# Antibody Fv variants against a bacterial nucleotidyltransferase domain protein

The target was a bacterial polymerase beta nucleotidyltransferase domain-containing protein.

Target sequence: MPKFDHASVWAQILQDEPQLEFAVLVGSRAKGNARADSDWDIALQWFPNLDLLAVLAATETLRRKLALALHVSVDAIDLIELRRANLAMRASVAEEGIPLAGADSLAWAHFLRRTWRDLEDFYWDRQHAA

Starting Fv, numbered sequentially along each chain: VH: EVQLVQSGAEVKKPGSSVKVSCKASGGTFSSHVISWVRQAPGQGLEWMGGIIPVLDMINYAQKFQGRVTITADESTSTAYMELSSLRSEDTAVYYCARRSPNGRTVPIWGQGTLVTVSS VL: NFMLTQPHSVSESPGKTVTISCTRSSGDIHALFVYWYQQRPGSAPTTVIYRFNRRASGVPDRFSGSIDSSSNSASLTISGLKTEDEADYYCQSGPLNYYAGVFGGGTKLTVL

Predicted starting complex, target first:
Amino acid sequence: MPKFDHASVWAQILQDEPQLEFAVLVGSRAKGNARADSDWDIALQWFPNLDLLAVLAATETLRRKLALALHVSVDAIDLIELRRANLAMRASVAEEGIPLAGADSLAWAHFLRRTWRDLEDFYWDRQHAA
Amino acid sequence: EVQLVQSGAEVKKPGSSVKVSCKASGGTFSSHVISWVRQAPGQGLEWMGGIIPVLDMINYAQKFQGRVTITADESTSTAYMELSSLRSEDTAVYYCARRSPNGRTVPIWGQGTLVTVSS
Amino acid sequence: NFMLTQPHSVSESPGKTVTISCTRSSGDIHALFVYWYQQRPGSAPTTVIYRFNRRASGVPDRFSGSIDSSSNSASLTISGLKTEDEADYYCQSGPLNYYAGVFGGGTKLTVL
Repeated sequence: MPKFDHASVWAQILQDEPQLEFAVLVGSRAKGNARADSDWDIALQWFPNLDLLAVLAATETLRRKLALALHVSVDAIDLIELRRANLAMRASVAEEGIPLAGADSLAWAHFLRRTWRDLEDFYWDRQHAA
Repeated sequence: EVQLVQSGAEVKKPGSSVKVSCKASGGTFSSHVISWVRQAPGQGLEWMGGIIPVLDMINYAQKFQGRVTITADESTSTAYMELSSLRSEDTAVYYCARRSPNGRTVPIWGQGTLVTVSS
Repeated sequence: NFMLTQPHSVSESPGKTVTISCTRSSGDIHALFVYWYQQRPGSAPTTVIYRFNRRASGVPDRFSGSIDSSSNSASLTISGLKTEDEADYYCQSGPLNYYAGVFGGGTKLTVL
């Protein structure tokens, strides 16, 4: 995991989360066109050995930590679980995302390669179905 | 089309500091990685550090820790690299480069800034 | 930490094919994207290959990139060599964010 010499407290929360494989900033804040009141959209992937209840609990705990660090309502934090995301969401993350934690992980590299492969297959199928 | 334009060549004395600028135009600045890379005469490329401006996330190569300061001004789409306590071995061409943090886009290089450190 | 090792120089005749290797010392070559840069004398580097094997815009299709798990290396292959291909070539690997701090030592390509 790369060491950041100057990182925001909220980004450090993601880097210190022991059960995350990776976390990625998405949406307007990643694109550089956010307003002050824009949501914080963060896509993430938990270790595969967590059951659904553990994922939900960890996600809500993380949301509260981030809201406190960012001085926003919990409703302003949008956490997106990538293991259950559709191709459109995965594409958005792969094309526009800024990795905040796990950027040097095999899990993130595999996610990117899988998503780009599935997009190529999707576009190939549309060309040949027409 | 993204272009990176760097400040002009500088001649410096040992012990002084230099601050090189890198202005981005024609594309996204704040959400990309702006890296600084130097090349001494006849030598290879050496990474010095980088910044993601929108997040103010900065990382330095261990070799330069304590002597290099990297900053960015989002309002002018300009990154800066300041190297202090200059020595003759710091004579090099200093490049900035921009790339996407997720590997999606092609890295773009500035034209380079020659810094000469001599007595 | 890891190193990237490139041959110091390679040479080949016009019209022939050359391959420049980039070997990662530790960790898996697949874990981090590999980039290839071309630098002509007196000029800034320019990107030839990104994401292991994608050509940058305007780069001829005679340039290609590949990786090989068994040798833990990446390769830049240039077919149909032209005299304008004479340059220094660098590989780079590093995290997808700004933590991309490792360059190969560079390879001088001579076309004779």

All structures and effects on binding were computed, not measured.

## Light A31E

Predicted affinity fell sharply with light A31E in CDR-L1. The alanine had rested against target Leu106, whereas the variant could not be placed reliably. A long, charged side chain probably suited this hydrophobic contact poorly.

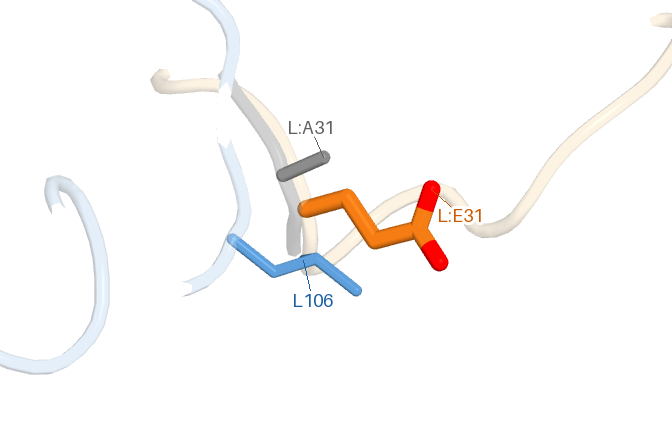
Light A31E laid onto the earlier pose beside target Leu106, with the old side chain gray, the new one orange and target residues blue. Throughout, dashed lines are the polar contacts of just the one model drawn; some don't hold up in repeat predictions, and the text doesn't count them.

## Light N97S

Light N97S in CDR-L3 left predicted affinity about level, and the baseline stood. Asparagine had leaned on target Pro99 and Ala103; the smaller serine only grazed these and Phe4. The asparagine's packing apparently contributed little.

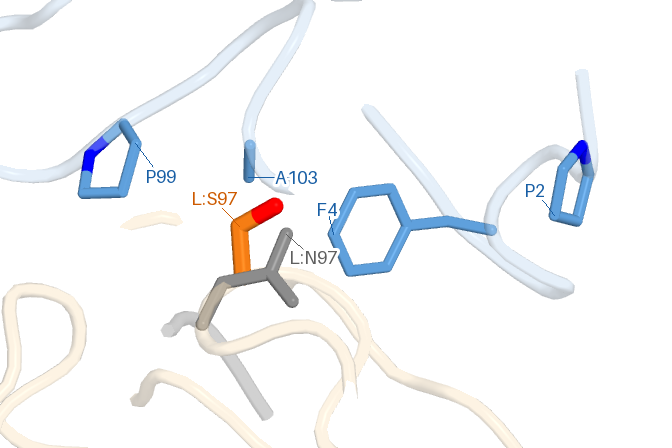
Light N97S with target Pro2, Phe4, Pro99 and Ala103.

## Heavy P101Q

Heavy P101Q was predicted to destabilize the complex severely. This CDR-H3 proline had lain against target Ile98 and Pro99, and no dependable binding mode emerged with glutamine. The ring may have both stiffened the loop and supplied a compact nonpolar surface.

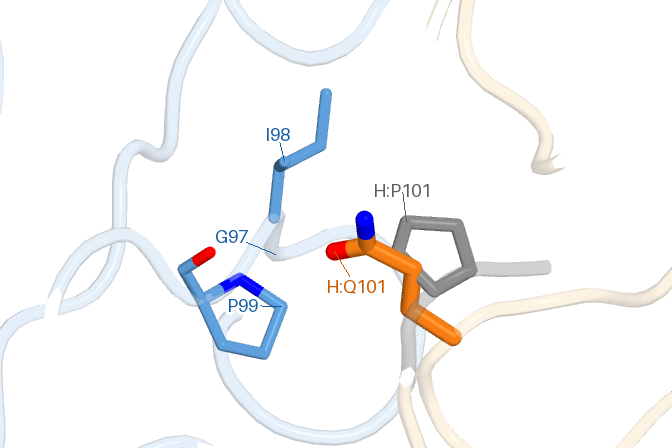
Heavy P101Q with target Gly97, Ile98 and Pro99.

## Heavy S31N

Predicted affinity rose with heavy S31N in CDR-H1, which became the baseline. Serine had hydrogen-bonded to the target's Ala30 backbone and contacted Lys31; asparagine only brushed these and Ile98. Heavy Asn59 also lost its bond to the target's Lys3 backbone, and light Tyr98 its contact with target Phe4. These losses did not explain the gain.

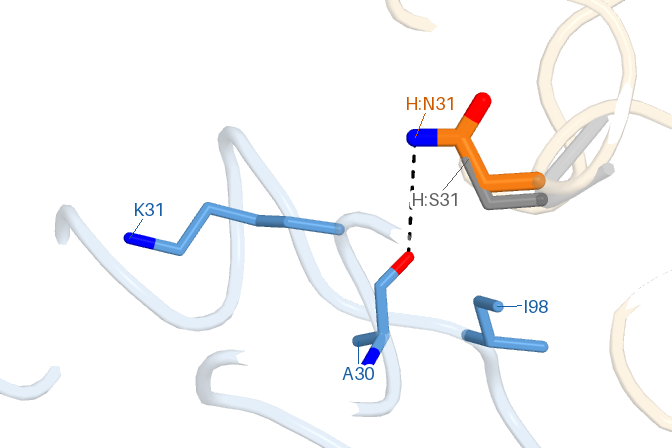
Heavy S31N with target Ala30, Lys31 and Ile98.

## Heavy I58H

Heavy I58H in CDR-H2 made little difference to predicted affinity and was not kept. Both residues lay against target His6 and formed backbone-to-backbone hydrogen bonds with Asp5 and His6. Reliance on main-chain atoms probably explained the tolerance.

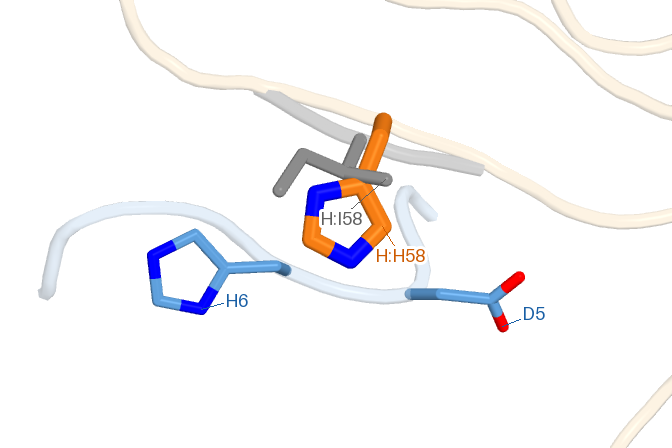
Heavy I58H with target Asp5 and His6.

## Heavy V54I

Predicted affinity held steady with heavy V54I, so valine stayed. This CDR-H2 residue had skimmed target Arg29, Gly32 and Ile98. The larger isoleucine settled against Gly32, and light Tyr98 regained target Phe4, but the added packing brought no evident benefit.

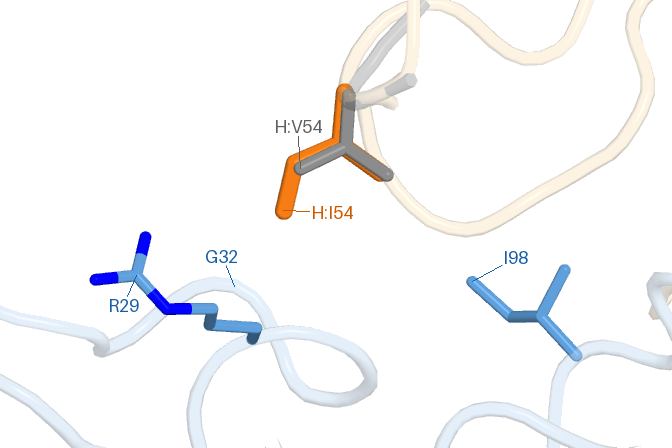
Heavy V54I with target Arg29, Gly32 and Ile98.

## Heavy M57Y

With heavy M57Y in CDR-H2, predicted affinity fell steeply. Methionine had fitted against target Phe4 and Leu100, while the variant's placement was uncertain. A rigid ring with a polar hydroxyl may have been unable to follow this hydrophobic surface as the flexible methionine did.

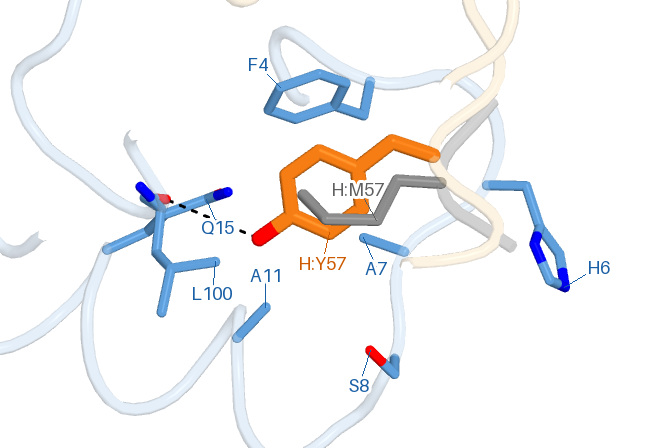
Heavy M57Y with target residues including Phe4, Ala7, Ala11 and Leu100.

## Heavy L55Y

Heavy L55Y, also in CDR-H2, was predicted to destabilize the complex greatly. Leucine had nestled against the target's strand residues Leu25 and Ile98; tyrosine yielded no trustworthy arrangement. It was probably too bulky or too polar for this aliphatic patch.

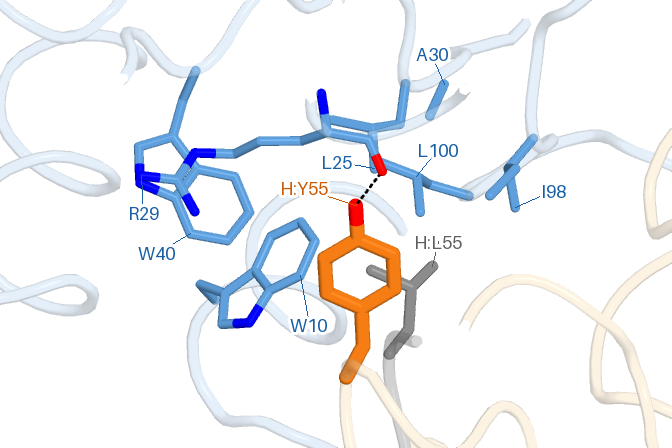
Heavy L55Y with target residues including Trp10, Leu25 and Ile98.

## Light N97T

Light N97T was predicted to stabilize the complex and joined heavy S31N in the baseline. Asparagine had contacted target Ala103; threonine instead met Phe4 and Pro99 and hydrogen-bonded to the Pro99 backbone. The backbone of light His30 also gained a bond to target Arg113. Since serine had offered a hydroxyl without benefit on the earlier baseline, threonine's methyl group plausibly mattered, adding packing or orienting the hydroxyl.

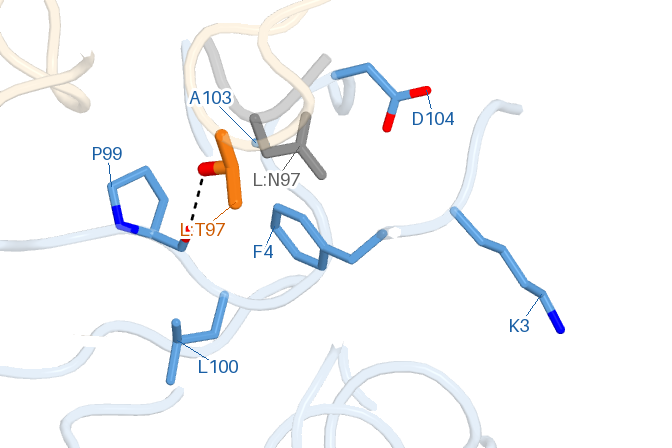
Light N97T with target residues including Phe4, Pro99 and Ala103.

## Heavy N31D

A large fall in predicted affinity followed heavy N31D. In the current baseline, asparagine had bonded to the target's Ala30 backbone and lain along Lys31; with aspartate, the pose was unresolved. Unlike serine and asparagine, aspartate has no side-chain hydrogen-bond donor and is costly to desolvate, which may have outweighed any attraction to the lysine.

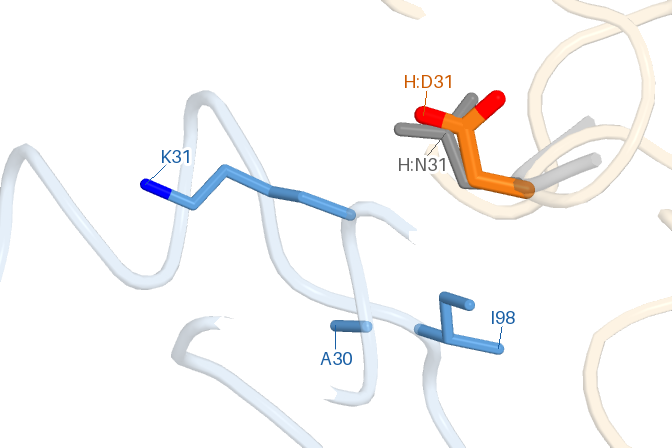
Heavy N31D with target Ala30, Lys31 and Ile98.

## Light F33Y

Light F33Y in CDR-L1 was predicted to destabilize the complex strongly. Phenylalanine had touched target Leu112 and Trp116, but tyrosine kept only Trp116. Light His30 lost its bond to target Arg113, and light Ala31 its contact with target Leu106. New contacts from heavy Met57 to target Ala7 and heavy Gln65 to target Asp5 did not compensate. Accommodating the hydroxyl may have displaced the loop.

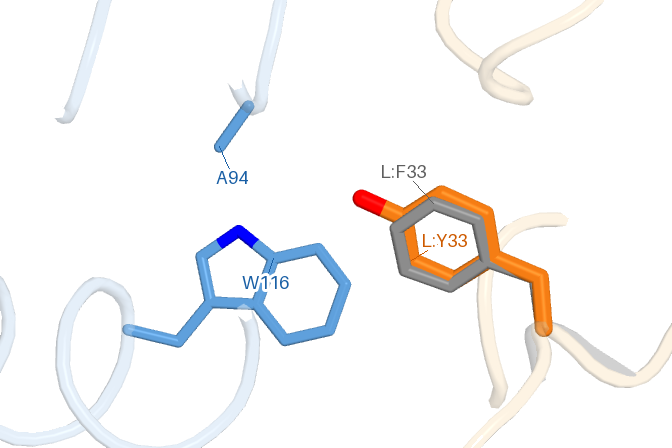
Light F33Y with target Ala94 and Trp116, the old binder laid onto the new pose.

## Light D28L

Predicted affinity fell with light D28L in CDR-L1. Aspartate and leucine each made only glancing contact with target Leu106, so the hydrophobic replacement gained no real packing. The contacts left the decline unexplained.

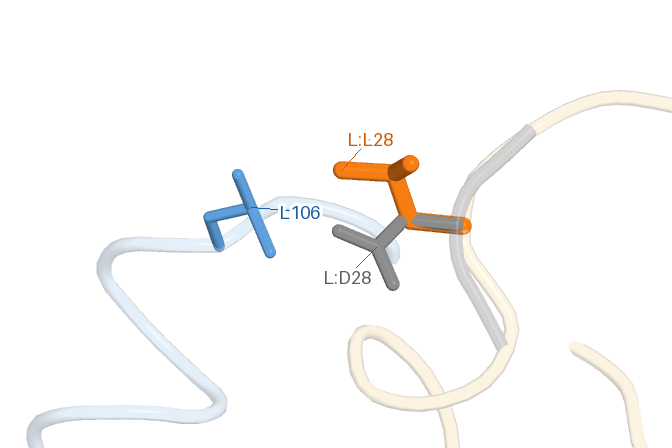
Light D28L with target Leu106.

## Light T97G

Light T97G was predicted to destabilize the complex. Glycine kept no lasting contact, giving up threonine's packing against target Phe4 and Pro99 and its bond to the Pro99 backbone. Light Pro95 also lost target Asp104, although heavy Met57 reached target Ala7. The missing side chain, and perhaps a looser loop, likely accounted for the loss.

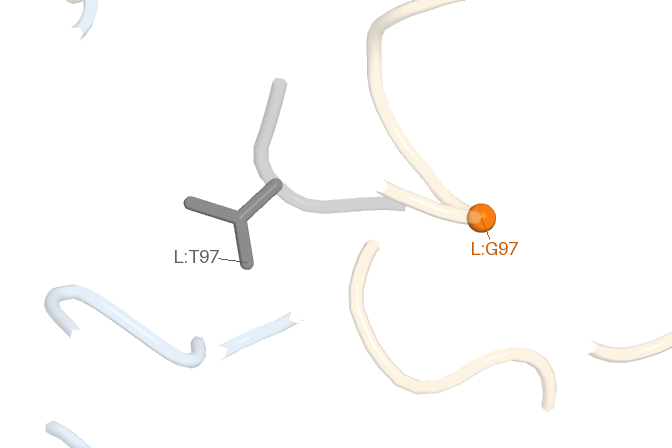
Light T97G, the old binder laid onto the new pose, with no target residue near enough to draw.

## Heavy R104Y

Predicted affinity rose with heavy R104Y in CDR-H3, and the mutation was carried forward. Arginine had lain against target Glu95 without a salt bridge; tyrosine kept that contact and added Trp116, suggesting that aromatic packing was more useful here than charge.

Elsewhere, heavy Met57 reached target Ala7, and heavy Gln65 and Asn102 gained hydrogen bonds to target Asp5 and the Val93 backbone, respectively. Heavy Asn31 lost its bond to target Ala30, and light Thr97 its packing against target Pro99.

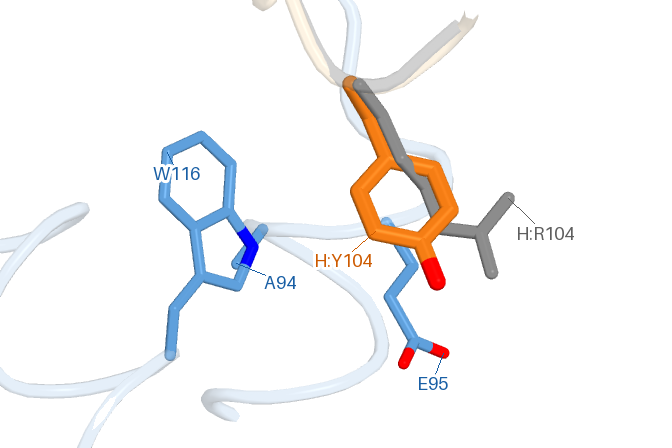
Heavy R104Y with target Ala94, Glu95 and Trp116.

## Heavy M57A

Heavy M57A made predicted affinity fall far below the baseline. Methionine had spanned target Phe4, Ala7, Ala11 and Leu100, whereas alanine reached only Phe4. Heavy Leu55 also lost target Leu25, while hydrogen bonds were both gained and lost elsewhere. Together with M57Y, this suggested that the site needed both length and flexibility.

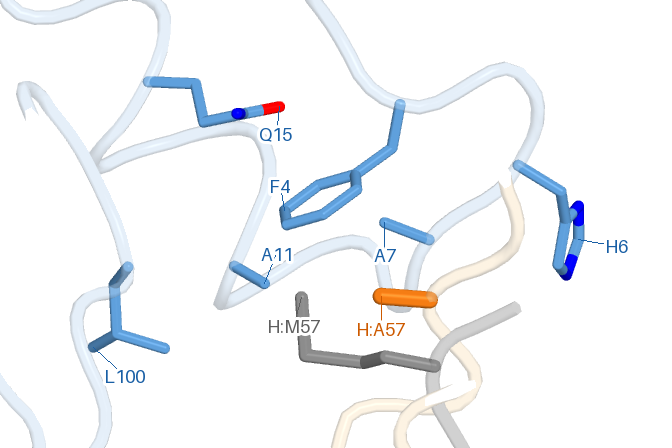
Heavy M57A with target residues including Phe4, Ala7, Ala11 and Leu100.

## Light F33L

Light F33L was predicted to stabilize the complex and entered the baseline. Leucine retained target Trp116 but gave up Leu112, while light Phe52 now engaged both, and heavy Tyr104 hydrogen-bonded to target Glu95. Heavy Met57 lost target Ala11, and heavy Asn59 lost target Phe4 and Asp5. The smaller side chain may have let neighboring aromatics settle closer, consistent with the penalty for the larger tyrosine.

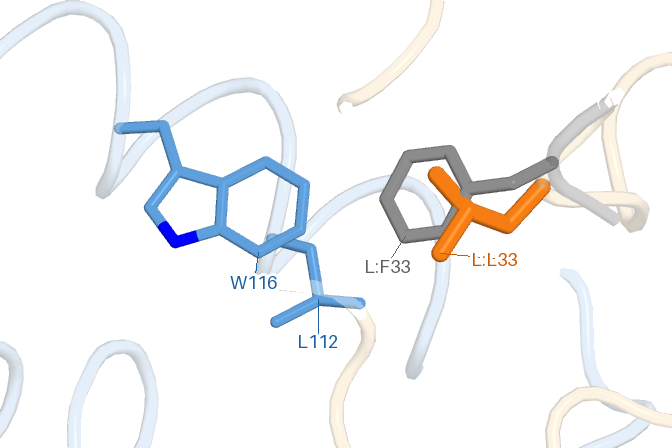
Light F33L with target Leu112 and Trp116.

## Heavy S31N and R104Y with light F33L and N97T

The best design combined these four mutations. Its predicted affinity was far above that of the start, and its interface was modelled with confidence.

Final Fv: VH: EVQLVQSGAEVKKPGSSVKVSCKASGGTFSNHVISWVRQAPGQGLEWMGGIIPVLDMINYAQKFQGRVTITADESTSTAYMELSSLRSEDTAVYYCARRSPNGYTVPIWGQGTLVTVSS VL: NFMLTQPHSVSESPGKTVTISCTRSSGDIHALLVYWYQQRPGSAPTTVIYRFNRRASGVPDRFSGSIDSSSNSASLTISGLKTEDEADYYCQSGPLTYYAGVFGGGTKLTVL

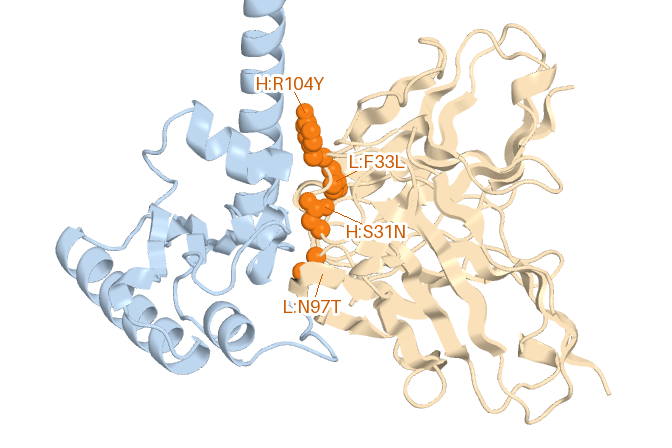
The whole final complex, with the target pale blue, the binder pale orange and side chains differing from the start as orange spheres.

## What the predictions favored

On the heavy chain, the predictions favored closely fitting nonpolar residues: Leu55 against target Leu25 and Ile98, flexible Met57 against target Phe4 and Leu100, and Pro101 against target Ile98. Heavy position 58 bonded through its backbone and accepted isoleucine or histidine, while heavy position 31 did best with neutral asparagine.

Around target Trp116, the preferred arrangement combined aromatic heavy Tyr104 and light Phe52 with the smaller light Leu33, alongside a salt bridge from light Arg54 to target Glu120. Small light Ala31 suited target Leu106. Threonine was favored at light position 97, although in the final model light Tyr98 held the contacts with target Phe4 and Pro99.

The predictions argued against acidic residues at position 31 of either chain, tyrosine at heavy 55, heavy 57 or light 33, glutamine at heavy 101, leucine at light 28, and cutting heavy 57 back to alanine or light 97 to glycine.